The target is the reverse transcriptase zinc-binding domain-containing protein from Gossypium, possibly just one domain of it.

Target sequence: MLKLKPLVAITSQQFANAKRRDYSFFEYNFSKKVWQSVLRLCSIHRAVGTWRQELAWTILKLKGKSLLVVILKLAWSAYLYVVWRQRNKKYFSASLLTEDTILVQIKEIVRVHLGGSLINRTNPTNASLCTFWGIIG

Starting minibinder sequence: MDEEEKEELKEALEMTEEDFKEPFEAIKQVIDSAREDDDDDDDGDDKPAERAMEAVYKYLKKQYKEEMKELKKEIKKQ

Co-folded model of the target and the binder:
């Protein structure tokens, strides 16, 4: 008679266990690989820590007005949303997106919202960032 | 879909909605940190960066609401 279906794969206990492991969707290998790819697009070669460590890094270590800082703060915001949405697809749908597709979505959100007026392209660092992030203009 | 399955899906939706509150707070914290940076060195040259951060915040808030709406619609089809 009781009818817990595989389609609803997550229980209150599964949520509790996941939170004990530092907010589970950032601890999944997939999610960490996506954030690592974002960092590499910015030529940053640090190990991806827990989500609280990455939040603290984004707030405390990314200071100033440089294109790099702006891109990373935008990318962080996009990353949190897109990973949450991917988790929804895991639990409510059979259709999951690849790491590459997720990364393209993050790049698109950043590109569209950044605009062209922030960018001094004579700076070689900024020129490389624009190339890697597909920022035109 | 029977009533027990509907209730379990409704609970899963509520958990999904609740799950984004902490990340959404984190997005807001990052946006607020950009505003605190804007007084350091330059007079008013921060406006494009602030606009980009505010625009992405509004966009993601809208996208979150649309995603929850679509999930609820999909469950009703069941």
């Amino acid at each position: 008679m009781l009818k817990l279906k595989p389609l609803v794969a997550i229980t209150s206990q599964q949520f509790a266990n996941a939170k004990r492991r530092d907010y589970s969707f950032f601890e999944y290998n997939f999610s960490k690989k996506v954030w690592q790819s974002v960092l590499r697009l910015c030529s940053i070669h640090r190990a991806v820590g827990t989500w609280r460590q990455e939040l603290a890094w984004t707030i405390l270590k990314l200071k100033g007005k440089s294109l790099l800082v702006v891109i990373l703060k935008l990318a962080w915001s996009a990353y949190l949303y897109v990973v949450w949405r991917q988790r929804n697809k895991k639990y409510f749908s059979a259709s999951l997106l690849t790491e590459d597709t997720i990364l393209v979505q993050i790049k698109e959100i950043v590109r569209v919202h950044l605009g062209g007026s922030l960018i001094n392209r004579t700076n070689p660092t900024n020129a490389s960032l624009c190339t890697f992030w597909g920022i035109i203009g | 879909m029977d009533e027990e399955e509907k209730e379990e899906l409704k609970e899963a939706l509520e958990m999904t909605e609740e799950d984004f509150k902490e990340p959404f707070e984190a997005i807001k914290q990052v946006i607020d940190s950009a505003r605190e940076d804007d007084d350091d060195d330059d007079d008013g040259d921060d406006k494009p960066a602030e606009r980009a951060m505010e625009a992405v915040y509004k966009y993601l808030k809208k996208q979150y609401k649309e995603e929850m709406k679509e999930l609820k619609k999909e469950i009703k089809k069941q």

All structures and binding effects here come from computation, not measurement.

What is the verdict on A to S at position 34 of the binder? Detrimental, by prediction. In the first helix, A34 only grazes the target's K73. Serine hydrogen-bonds to that lysine, but the binder's S33 stops doing so, so the bond merely changes hands.

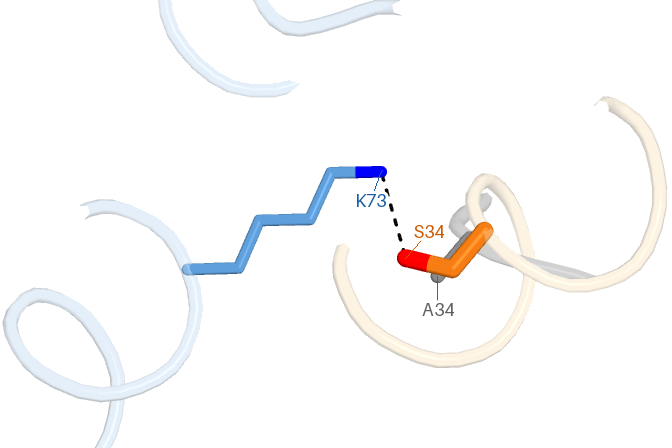
A to S at position 34 beside the target's K73, with the old side chain gray, the new one orange and target residues blue. Here and below, any dashes link polar atoms that lie close in one sampled model; the text follows the consensus of the predictions, so the two can differ.

Could you tell me whether A to M at position 34 tends to improve or spoil binding? It is predicted to spoil it badly. The light touch on the target's K73 gives way to a complex that cannot be placed reliably. With both larger replacements faring worse, this spot may suit a very small side chain.

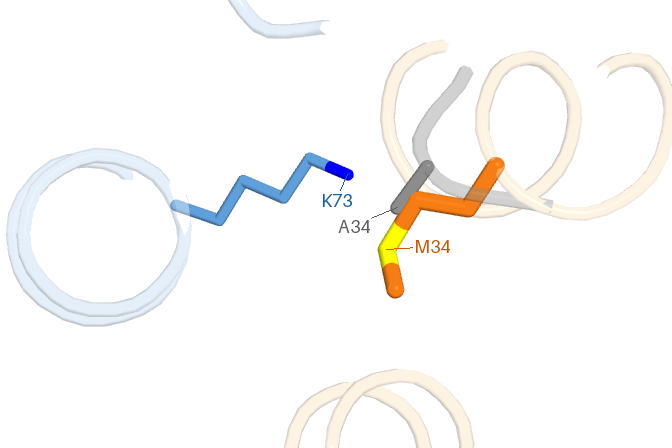
A to M at position 34, with the target's K73.

Do M to L at position 15 and A to M at position 49 make a better binder? No, a worse one is predicted. In the first helix, residue 15 trades the target's F15 for K19. In the second, methionine settles against the target's V70, which alanine hardly reached. The binder's L9 also leaves the target's F92, and S33 loses its hydrogen bond. Neither mutation can be blamed separately.

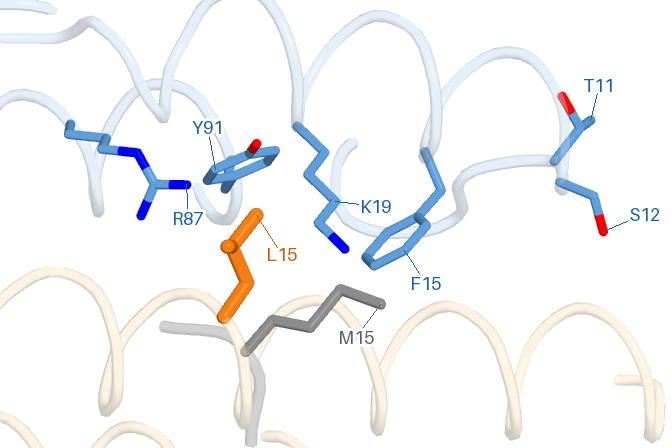
M to L at position 15, with target residues including F15 and K19.

Will the target be bound less tightly after D to A at position 32? Yes, far less tightly, according to the prediction. D32, in the first helix, has no lasting contact with the target, yet the alanine design yields no dependable binding arrangement. The contacts do not explain why.

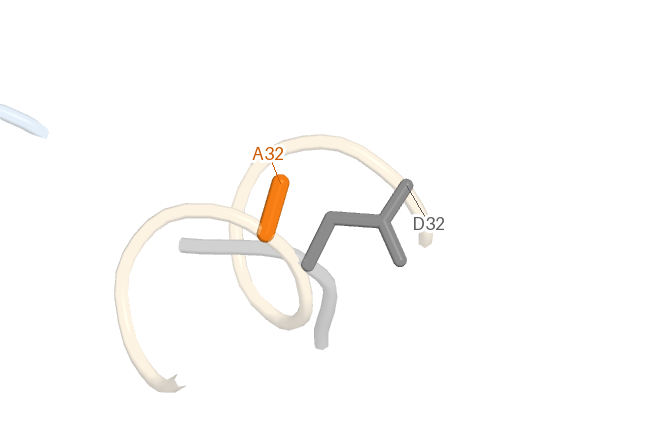
D to A at position 32, with no target residue near enough to draw.

And the verdict on V to L at position 56? Neutral, as computed. In the second helix, valine rests against the target's L74 and H113, and the longer leucine also reaches S77. That gain may be offset elsewhere: the binder's D42 and D46 lose their salt bridges to the target's K65, and Y59 leaves the target's I109. The starting design remains the running best.

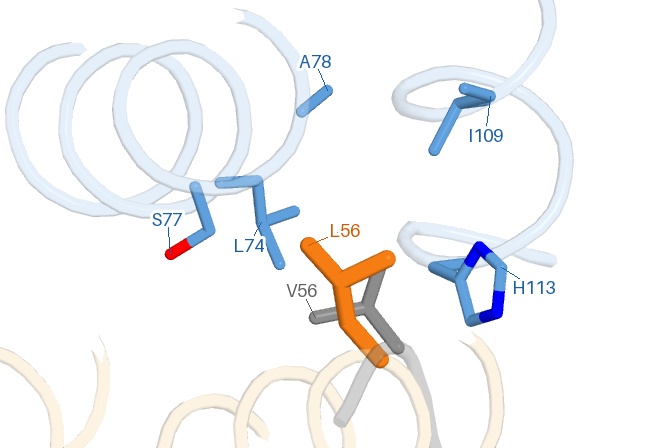
V to L at position 56, with target residues including L74, S77 and H113.

Does L to R at position 9 tend to improve or spoil binding? In the prediction, it seems to do neither. Leucine lies against the target's V8 and F92, whereas the charged arginine finds no regular partner. This hydrophobic contact early in the first helix appears dispensable, and the running best is unchanged.

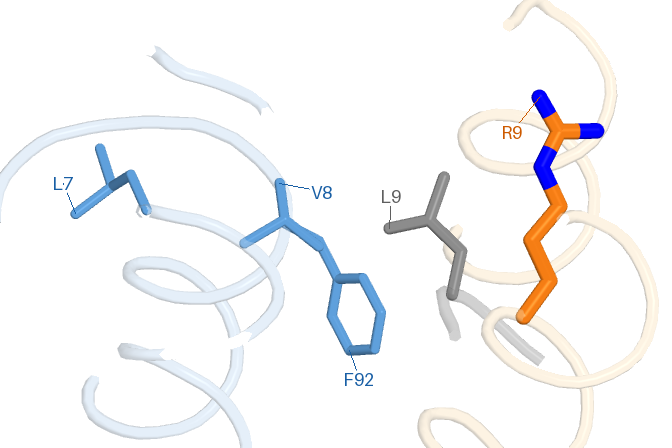
L to R at position 9, with the target's L7, V8 and F92.

Do A to L at position 12 and V to L at position 56 make a better binder? Yes, they are predicted to. In the first helix, A12 meets only the target's F92, while leucine spans F15, Y91 and F92, aromatic rings well suited to a larger hydrophobic partner. L56 adds the target's S77 and I109 to valine's contacts. Since L56 alone was neutral, the gain plausibly comes from L12 or from the pairing. Both are carried forward in the new running best.

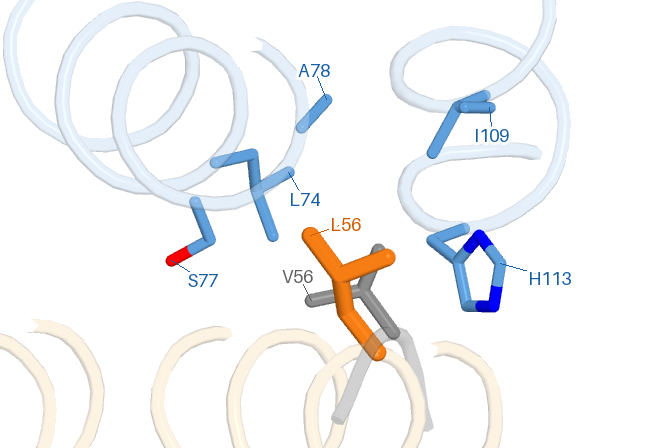
V to L at position 56, with target residues including L74, S77, I109 and H113.

Will the target be held less tightly after F to L at position 20? Yes, less tightly, the model suggests. From the first helix, the phenylalanine ring covers the target's L80, Y81 and W84, while leucine keeps only W84. It probably covers too little of this patch and offers no polar bonding in exchange.

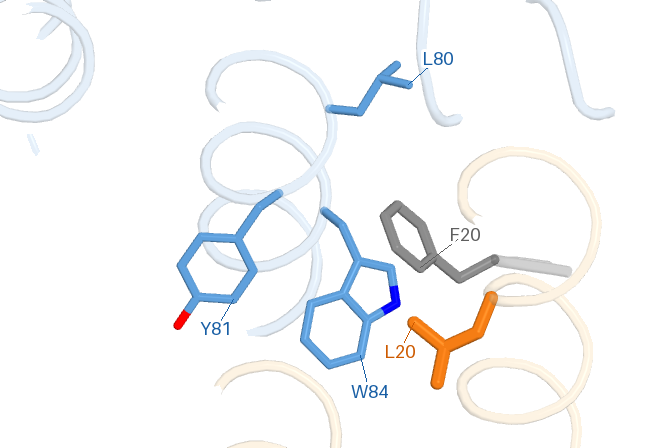
F to L at position 20, with the target's L80, Y81 and W84.

What is the verdict on D to V at position 38? The predicted effect is neutral. At the end of the first helix, aspartate and valine alike only brush the target's K65, so this charge seems to contribute little. The mutation is not kept.

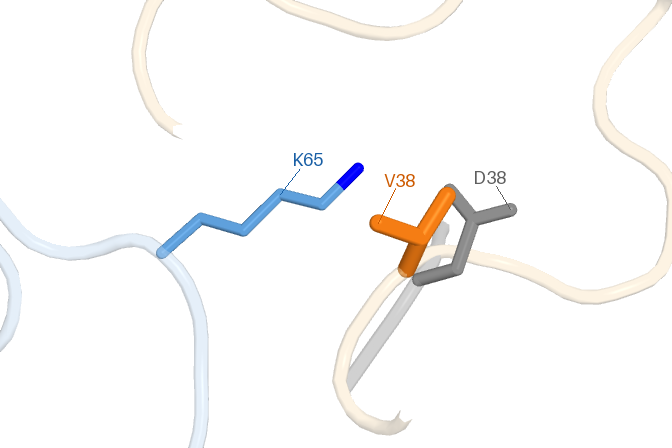
D to V at position 38, with the target's K65.

Would you say D to A at position 32, now on the running best with L12 and L56, improves or spoils binding? It is predicted to improve it, and this design becomes the running best. Neither side chain holds on to the target, but the binder's E36 and D41 gain salt bridges to the target's K63 and K65, and P48 meets the target's L118. Alanine favors helices and may steady this acidic stretch. Because the same mutation did badly in the starting design, any such benefit seems to depend on the rest of the sequence.

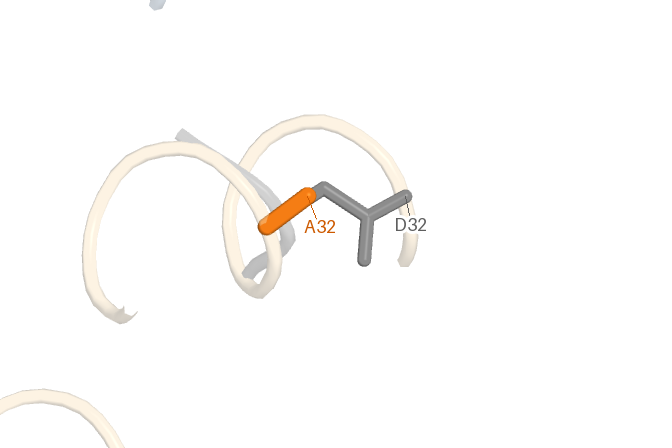
D to A at position 32, with no target residue within drawing range.

Does F to D at position 20 make a better binder? No, it is computed to be about the same. Aspartate gives up the ring's contacts with the target's L80, Y81 and W84, but hydrogen-bonds to W84 and N88. The binder's E22 and P23 move against W84 as T16 lets go, and its F24 meets Y81. These replacements may compensate in a way leucine could not. F20 stays.

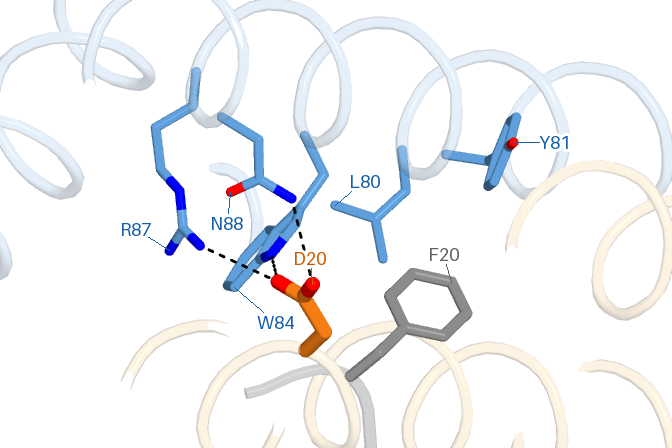
F to D at position 20, with target residues including Y81, W84 and N88.

Will binding be looser after L to Y at position 71? Yes, much looser in the prediction. Late in the second helix, both side chains lie against the target's N88 and F92. With tyrosine, however, the binder's E67 loses its hydrogen bond to N88, I75 leaves F92, and Y59 leaves the target's I109. The bulkier ring may push the helix out of place.

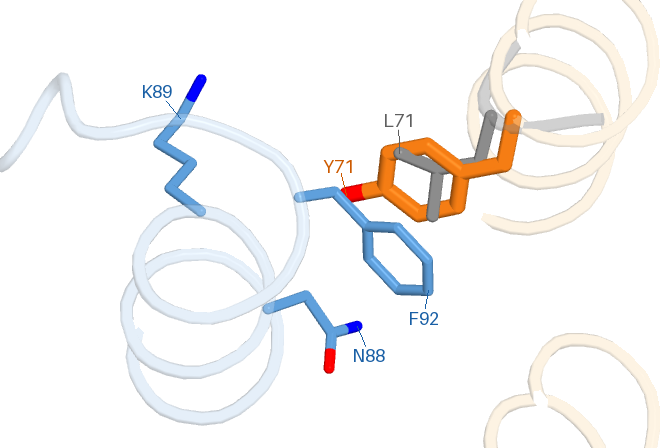
L to Y at position 71, with the target's N88, K89 and F92.

What is the verdict on Q to A at position 29 together with D to S at position 46? Strongly detrimental, by prediction. In the first helix, alanine loses glutamine's contact with the target's I59. Residue 46, in the loop, has no stable target partner before or after. The binder's E36 and D37 also release the target's K63. This design alone cannot apportion the blame.

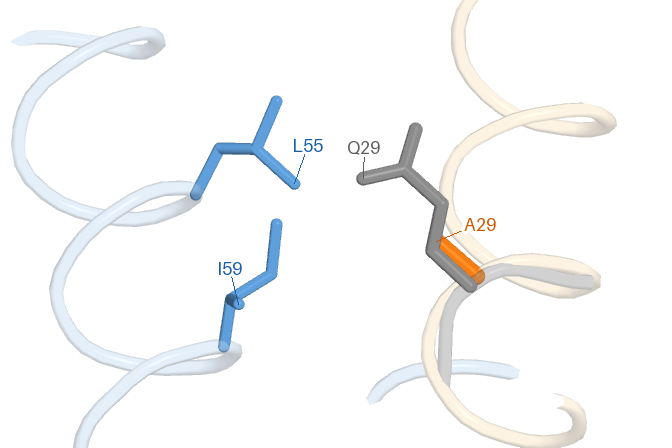
Q to A at position 29, with the target's L55 and I59.

Does D to S at position 46, by itself, tend to improve or spoil binding? It is expected to spoil it greatly, so it could account for the previous result. Serine touches the target's K65, which aspartate did not steadily do, but the binder's E36 loses its salt bridge to the target's K63, and F20 leaves the target's L80. The aspartate may help shape the loop or attract these lysines from a distance.

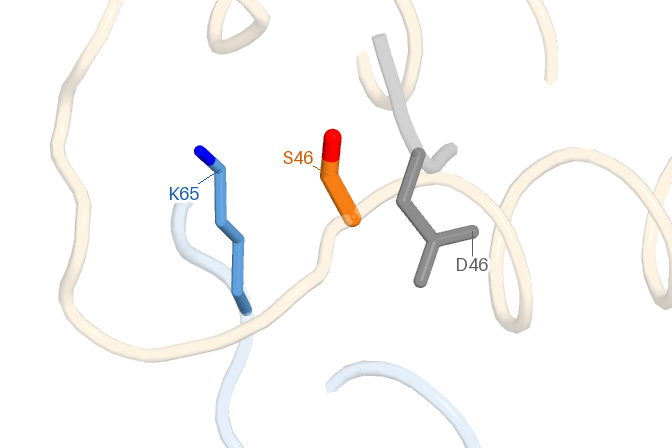
D to S at position 46 near the target's K65, with the old binder laid onto the new pose.

Does L to T at position 13 make a better binder? No, a far worse one is predicted. Leucine only skims the target's F92, and threonine makes no lasting contact. The binder's T16, F20 and Q63 also lose interactions with the target's F92, L80 and Y81, respectively. Threonine, branched close to the backbone, may unsettle the first helix.

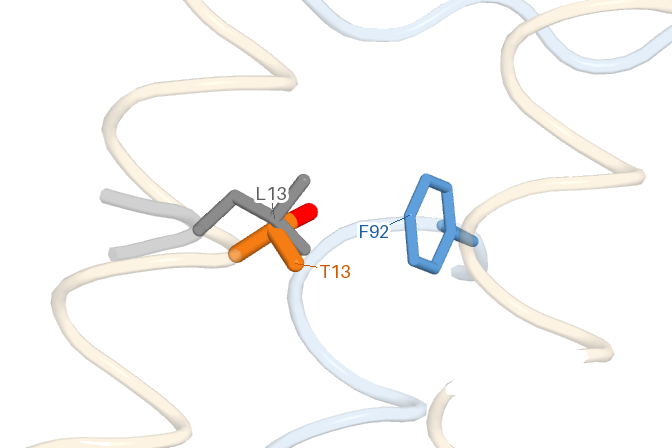
L to T at position 13, with the target's F92.

Will the target be bound less tightly after A to V at position 52 and M to W at position 53? Yes, far less tightly, as modelled. In the second helix, A52 sits just within reach of the target's L74 and H113, and M53 lies against its K73 and L74. With both enlarged, no trustworthy complex emerges. Crowding is plausible, though either mutation could be responsible.

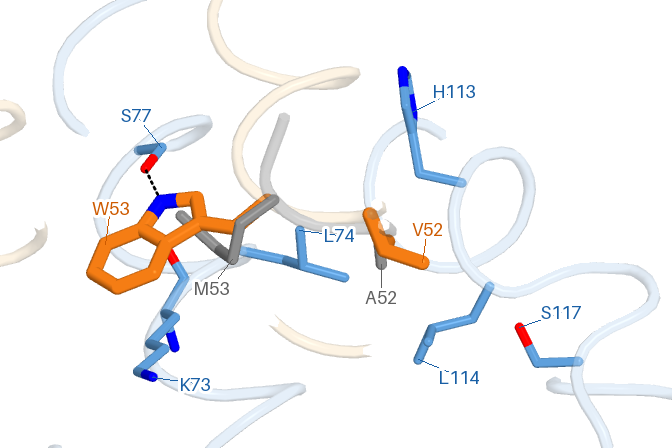
A to V at position 52 and M to W at position 53, with target residues including K73, L74 and H113.

The best design overall carries A to L at position 12, D to A at position 32 and V to L at position 56. It is predicted to bind far better than the start, with a confidently modelled interface.

Final sequence: MDEEEKEELKELLEMTEEDFKEPFEAIKQVIASAREDDDDDDDGDDKPAERAMEALYKYLKKQYKEEMKELKKEIKKQ

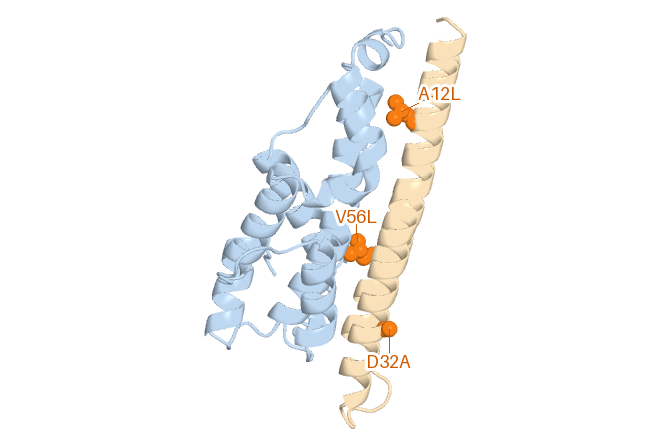
The final complex, with the target pale blue, the binder pale orange and side chains that differ from the start as orange spheres.

The predictions favor a binder that covers the target's hydrophobic surface with two helices. The binder's L12 meets the target's F15 and F92, and its L71 and I75 also lie against F92. Its F20 covers the target's L80, Y81 and W84, with Y64, E67 and M68 also around W84, although aspartate can stand in at position 20. Its M53, L56 and Y59 supply hydrophobic contact along the target's L74, I109 and H113.

The predictions also favor polar partners for the target's basic residues: the binder's D19 for R87, E36 for K63, D41 for K65, and S33 and D37 for K73. They support keeping A34, L13 and D46 despite little direct contact, with alanine at position 32 when L12 and L56 are present. Positions 9 and 38 appear tolerant. They argue against leucine at position 20, tyrosine at position 71, enlarging positions 52 and 53 together, and adding a contact at the cost of those around it.